Engineer: This site is crowded with lysines and arginines, with nonpolar side chains among them, so a binder faces both charge and grease. The target is an ASCH domain-containing protein from Planctomycetota.

Target sequence: MLLFKKKFLPAICSGEKTQTVRLWPYRRMRPGQRSYIPGAGYIEVTAVDEVTLDGLTDQDARLDGFPTAVALRAEIDTIYENDRKAQHRVYRVRFQLLDAAGQEACRVEKERRKRAGKDAPPKPPNHSNRRVGRTK

Starting minibinder: MTREEYKEEIRKYLGLSSEPENAIAEALVDLLIDEYELSPEDAVDNAIDLWDEMANFEENTLDDDEVAKEIAIELEIALQ

Structure prediction before any mutation:
């Protein structure tokens, strides 16, 4: 799932915006993966590349919904603190909205998983998947 | 079910150990309802999916406090 400002949703829905730049501790998406954009629909991730902020081009910016690389970097600078830019990797994520058949297939699969989860025996408390009171 | 009841559902599912982490999970549910008009049920389902996607990818994992920090930034991206 990828979250976007509401102002970018029309450009995502039209196919004009097909890119986002995210600073993550490691990649969390791969090419060919299906994902979801609330307010726009299901997508296929088409590329995930590790880049540098200074290496972003005006073409990257236009695919991201910005007029220039300077404007794109300014947006990234308002979101991410200097510590994060120094400590985390920069991922350029490219995506495309699925067509109507793809949207329906994703909705059906999500409903199947929800029904399977509701019909499953109650799971034990989720403590085995997460460390309580983790310290270093 | 009310919004508050779905927030309680996400708390139980995630089993988070601190109020700052719970507050982030609940803020994600609120954002999905308020900004993107998801039903409360769908907002909880998608919030759980995002939390789990952030926590685990391939051989990489994040602890709950690390996931909460990542989701807080994603919330800011959506609201700016």
């Amino acid at each position: 799932m990828l979250l976007f400002k509401k102002k970018f949703l029309p450009a995502i829905c039209s196919g004009e915006k097909t890119q986002t730049v995210r600073l993550w501790p490691y990649r969390r998406m791969r090419p060919g993966q299906r994902s979801y954009i609330p307010g726009a629909g299901y997508i296929e991730v088409t590329a995930v590349d590790e880049v540098t902020l200074d290496g972003l081009t005006d073409q990257d910016a236009r695919l991201d919904g910005f007029p220039t690389a300077v404007a794109l970097r300014a947006e990234i600078d308002t979101i991410y603190e200097n510590d994060r830019k120094a400590q985390h990797r920069v991922y350029r994520v490219r995506f495309q909205l699925l067509d109507a058949a793809g949207q329906e297939a994703c909705r059906v699969e999500k409903e199947r998983r929800k029904r399977a989860g509701k019909d499953a025996p109650p799971k034990p408390p989720n403590h085995s998947n997460r460390r309580v009171g983790r310290t270093k | 079910m009310t919004r508050e009841e779905y927030k309680e559902e996400i708390r139980k599912y995630l089993g988070l150990s601190s109020e700052p982490e719970n507050a982030i999970a609940e803020a994600l549910v609120d954002l999905l309802i308020d900004e993107y008009e998801l039903s409360p049920e769908d907002a909880v389902d998608n919030a759980i999916d995002l939390w789990d996607e952030m926590a685990n990818f391939e051989e990489n994992t994040l602890d709950d406090d690390e996931v909460a920090k990542e989701i807080a930034i994603e919330l800011e991206i959506a609201l700016q």

Analyst: Nothing here is measured; structures and binding effects alike are computed. Each trial modifies the template, the best design so far.

Engineer: Take Tyr13Gln+Glu35Val. Tyr13 in helix 1 has no lasting contact, and Glu35 in helix 2 grazes target Lys6. Does this improve, impair or maintain binding?

Analyst: It likely improves it, and this becomes the template. Gln13 stays clear, Val35 rests against Lys6, and binder Glu37 gains a salt bridge to that lysine. Valine may suit lysine's hydrocarbon stem, though neither replacement is isolated.

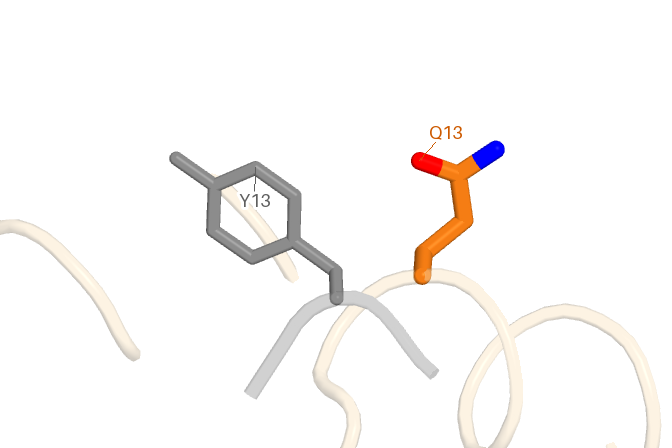
Tyr13Gln, with no target residue near enough to draw; close-ups show old side chains gray, new ones orange and target residues blue. Here and below, any dashes link polar atoms that lie close in one sampled model; the text goes by what most predictions agree on, which may be fewer bonds.

Engineer: Phe57Gln+Asn60Glu changes the loop after helix 3. Phe57 lies along target Arg27 through Arg30, and Asn60 against target Tyr26. Stronger or weaker?

Analyst: Weaker, by prediction. Glu60 adds a hydrogen bond to Tyr26, but Gln57 only brushes Arg28. Losing the ring's broad contact plausibly outweighs that bond.

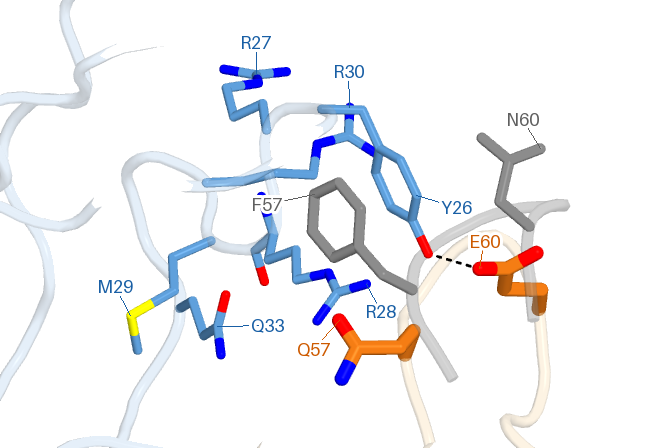
Phe57Gln+Asn60Glu beside target Tyr26 through Arg30.

Engineer: In helix 4, Glu70 pairs with target Arg84. Glu74 pairs with target Arg22, touches Met1 and hydrogen-bonds to Leu3's backbone. After Glu70Gln+Glu74Asp, how well does it bind?

Analyst: Probably about as well as before, so the template stays. The binder shifts, with Gln70 against target Pro25 and Asp74 paired with target Arg28. The new partners may compensate for the old.

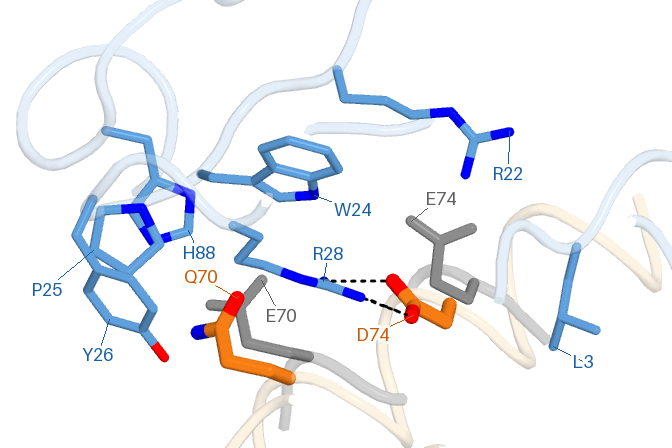
Glu70Gln+Glu74Asp near target Arg22, Pro25 and Arg28.

Engineer: In helix 3, Glu53 hydrogen-bonds to target Gln33, Ser35 and Met1's backbone. Met54 touches Met1 and makes a backbone hydrogen bond with target Arg28. Does Glu53Lys+Met54Ile outperform the template?

Analyst: No, it is predicted to underperform by far, and no reliable binding arrangement emerges. Lysine cannot accept hydrogen bonds as glutamate does and brings positive charge to a positive surface, though isoleucine may contribute too.

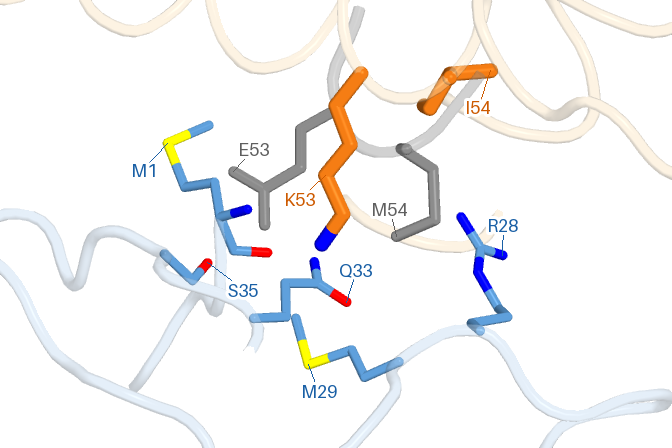
Glu53Lys+Met54Ile with target Met1, Arg28, Gln33 and Ser35.

Engineer: Loop residue Glu37 pairs with target Lys6, and Glu76 in helix 4 skims target Ile79. Would Glu37Met+Glu76Val lose grip?

Analyst: No, its predicted grip stays about the same, and the template stands. The binder shifts and neither new residue holds a contact, suggesting that the Lys6 salt bridge is dispensable.

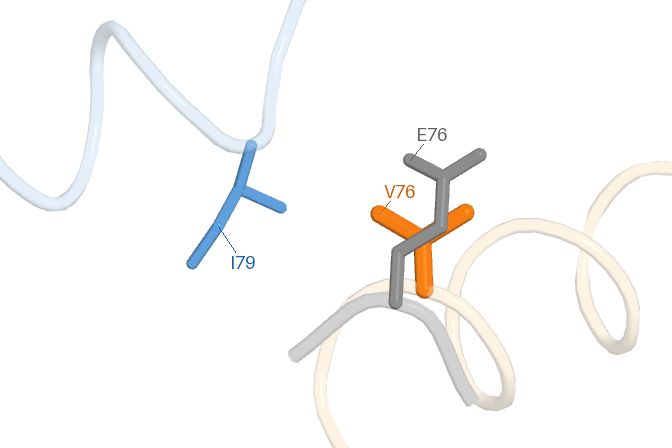
Glu76Val near target Ile79.

Engineer: Leu50 in helix 3 touches target Met1, and Ile73 in helix 4 rests on target Tyr80 and Arg84. What is your estimate for Leu50Ala+Ile73Ala?

Analyst: It likely maintains binding, without displacing the template. Ala50 still reaches Met1, while Ala73 hardly meets Arg84. The binder resettles, bringing its Leu31 onto target Leu3, which may offset the lost bulk.

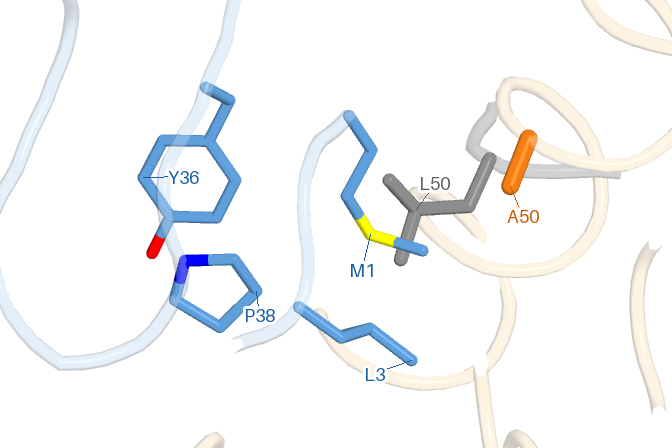
Leu50Ala among target Met1, Leu3, Tyr36 and Pro38.

Engineer: Asp45 in helix 3 pairs with target Lys110 and Lys114, and Glu53 bonds to target Met1, Gln33 and Ser35. Is Asp45Gln+Glu53Phe stronger or weaker?

Analyst: Weaker in the model. The binder moves, Gln45 only skims the lysines, and Phe53 lies against target Trp24, Arg28 and Met29. That packing apparently cannot make up for the polar bonds lost at both positions.

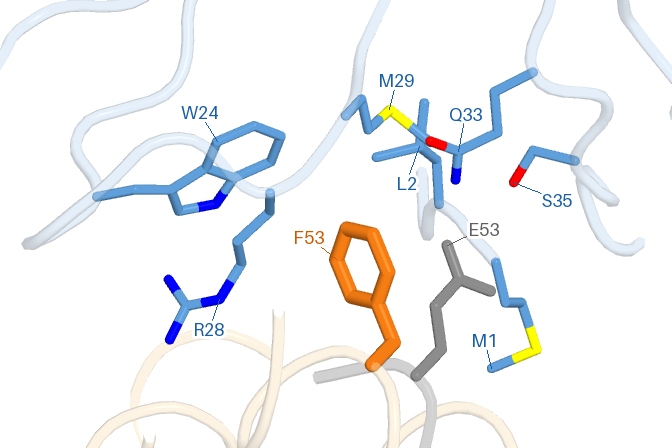
Glu53Phe near target Met1, Trp24, Arg28 and Met29.

Engineer: In the loop, Glu58 pairs with target Arg27, while Asp63 has no regular partner. How well does it bind after Glu58Tyr+Asp63Ala?

Analyst: Probably far less well. Tyr58 meets target Arg28 in a shifted arrangement, Ala63 stays free, and binder Glu53 loses its bond to target Met1. Removing two acids may weaken attraction to this basic surface.

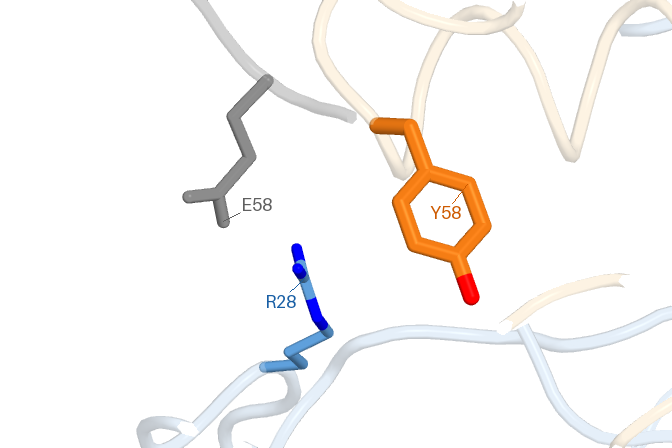
Glu58Tyr by target Arg28, with the old binder overlaid on the new pose.

Engineer: Ala78 in helix 4 touches target Leu3, and Glu53 has its bonds to target Met1, Gln33 and Ser35. Does Glu53Leu+Ala78Trp beat the template?

Analyst: No, it is predicted to fall far short. Leu53 makes only glancing contacts, although Trp78 spreads across target Leu3, Phe4, Lys5, Arg22 and Ile79. The lost hydrogen bonds may be responsible, or the large ring may push the binder out of position.

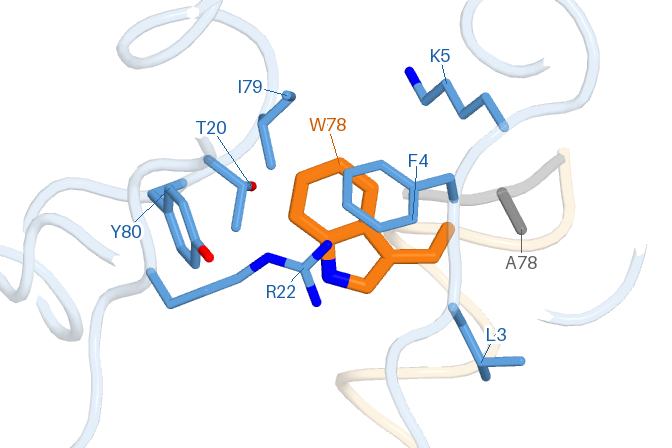
Ala78Trp among target Leu3, Phe4, Lys5, Arg22 and Ile79.

Engineer: Glu53Met+Leu75Asn replaces that same glutamate and a helix 4 leucine that brushes target Leu3. Would it lose grip?

Analyst: Yes, its predicted grip loosens greatly, with no dependable placement on the target. Asn75 could disturb its helix, but every Glu53 replacement so far accompanies a decline, which points to the carboxylate without isolating it.

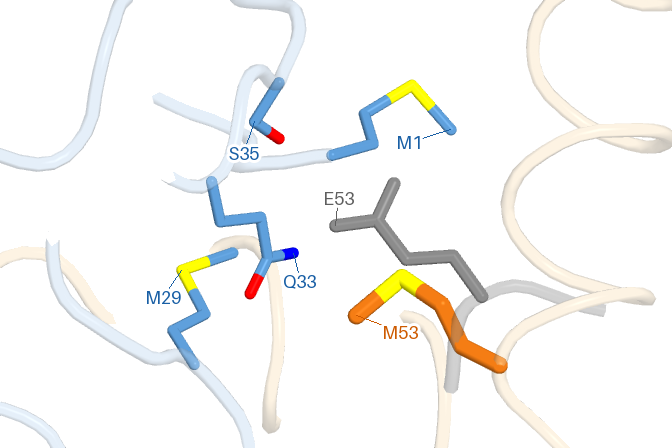
Glu53Met near target Met1, Gln33 and Ser35.

Engineer: Ala55 in helix 3 grazes target Arg28, as Glu76 does target Ile79. Does Ala55Val+Glu76Ala improve, impair or maintain binding?

Analyst: It likely impairs it. The binder shifts and neither new residue keeps a contact. Such light contacts explain little, though branched valine favors helices less than alanine does.

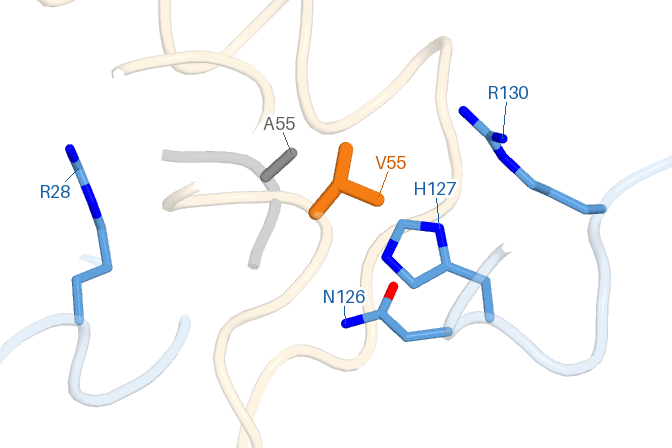
Ala55Val near target Arg28, His127 and Arg130.

Engineer: Loop residue Leu38 skims target Tyr36, and terminal Gln80 skims target Lys5, Thr78 and Ile79. Is Leu38Glu+Gln80Asn stronger or weaker?

Analyst: Stronger, by prediction, so it becomes the template. Glu38 lies against target Tyr36 and hydrogen-bonds to it, while Asn80 makes a backbone hydrogen bond with Lys5. Trading glancing contacts for defined bonds probably helps, though either replacement could be responsible.

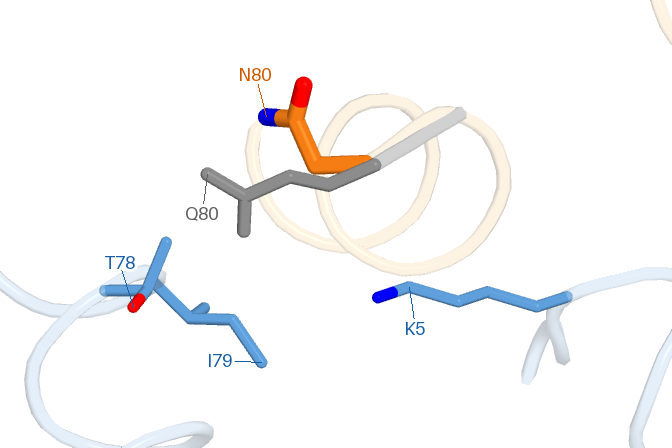
Gln80Asn beside target Lys5, Thr78 and Ile79.

Engineer: In the loop, Asn56 brushes target Arg28 and Phe57 covers target Arg27 through Arg30. How well does it bind after Asn56Pro+Phe57Glu?

Analyst: Probably less well. The binder shifts, neither new residue holds a contact, and binder Glu58 loses target Arg27. As with glutamine, the missing ring is a plausible cause, although proline may also distort the loop.

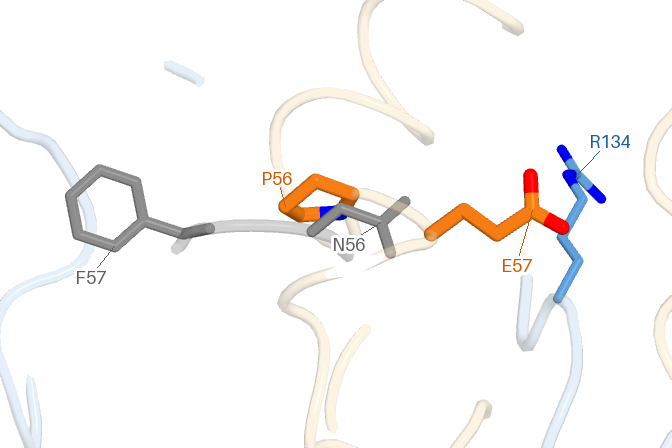
Asn56Pro+Phe57Glu with target Arg134, the old binder overlaid on the new pose.

Engineer: In helix 4, Asp64 pairs with target Arg130 and Ile71 touches target Met1. Does Asp64Asn+Ile71Arg outperform the template?

Analyst: No, it is expected to underperform. Arg71 still touches Met1, but Asn64 loses the salt bridge and the binder moves. Both replacements make the binder less negative, which probably suits this target poorly.

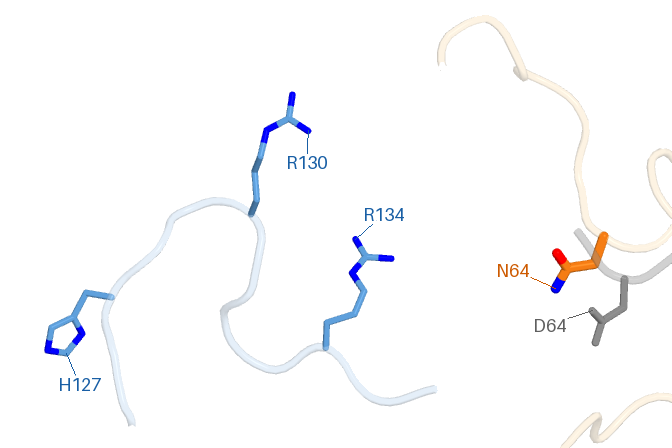
Asp64Asn near target His127, Arg130 and Arg134.

Engineer: Leu28 in helix 2 touches target Met1, and Asp49 in helix 3 pairs with target Lys110 and Arg113. Would Leu28Ile+Asp49Pro lose grip?

Analyst: Yes, its modelled grip loosens. In a shifted arrangement, Ile28 scarcely reaches Met1 and Pro49 has no partner. Proline removes the charge and may also kink helix 3.

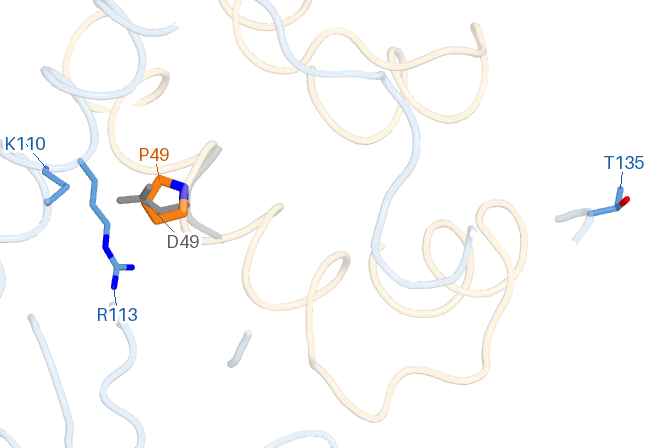
Asp49Pro near target Lys110, Arg113 and Thr135.

Engineer: Val35 in helix 2 rests on target Lys6. Asp45 in helix 3 pairs with target Lys114 and makes a backbone hydrogen bond with Lys110. What is your estimate for Val35Gln+Asp45Trp?

Analyst: It likely maintains binding, and the template stays. Gln35 still rests on Lys6, while Trp45 lies against target Lys114, Gly117 and Lys118. Binder Glu41 takes over the Lys114 salt bridge, perhaps compensating for the missing acid.

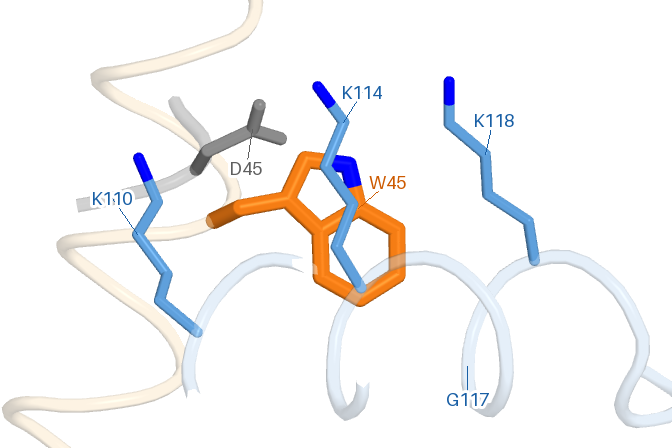
Asp45Trp beside target Lys110, Lys114, Gly117 and Lys118.

Engineer: Which design comes out best overall?

Analyst: The one carrying Tyr13Gln+Glu35Val+Leu38Glu+Gln80Asn, predicted to bind better than the start, with a confidently modelled interface.

Final sequence: MTREEYKEEIRKQLGLSSEPENAIAEALVDLLIDVYEESPEDAVDNAIDLWDEMANFEENTLDDDEVAKEIAIELEIALN

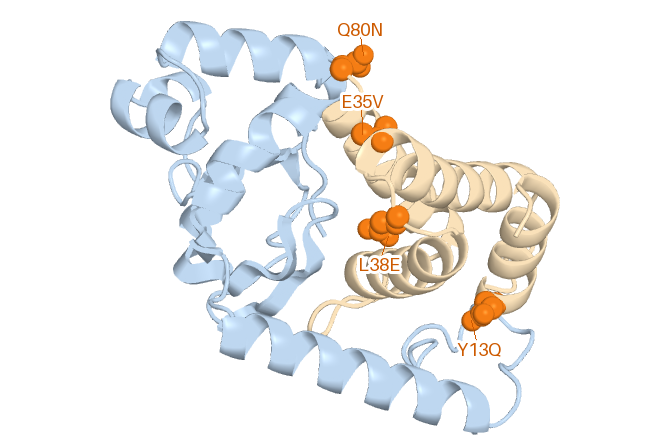
The final complex, target pale blue and binder pale orange, with side chains that differ from the start as orange spheres.

Engineer: What does this target want from a binder?

Analyst: The predictions favor an acidic face with well-placed nonpolar contacts, though paired replacements leave individual roles inferred. The strongest case is for Glu53, bonding to target Met1, Gln33 and Ser35, followed by an aromatic Phe57 along target Arg27 through Arg30. They also favor acids at binder positions 49, 58 and 64, facing target Lys110 and Arg113, Arg27, and Arg130 respectively. The best design adds Glu38 against target Tyr36, Asn80 by target Lys5, and a side chain at 35 that rests on target Lys6.

Binder positions 37, 45, 50, 70, 73 and 74 appear more forgiving. The predictions argue against nonpolar residues at 53, added positive charge, smaller polar residues at 57 and proline within helix 3.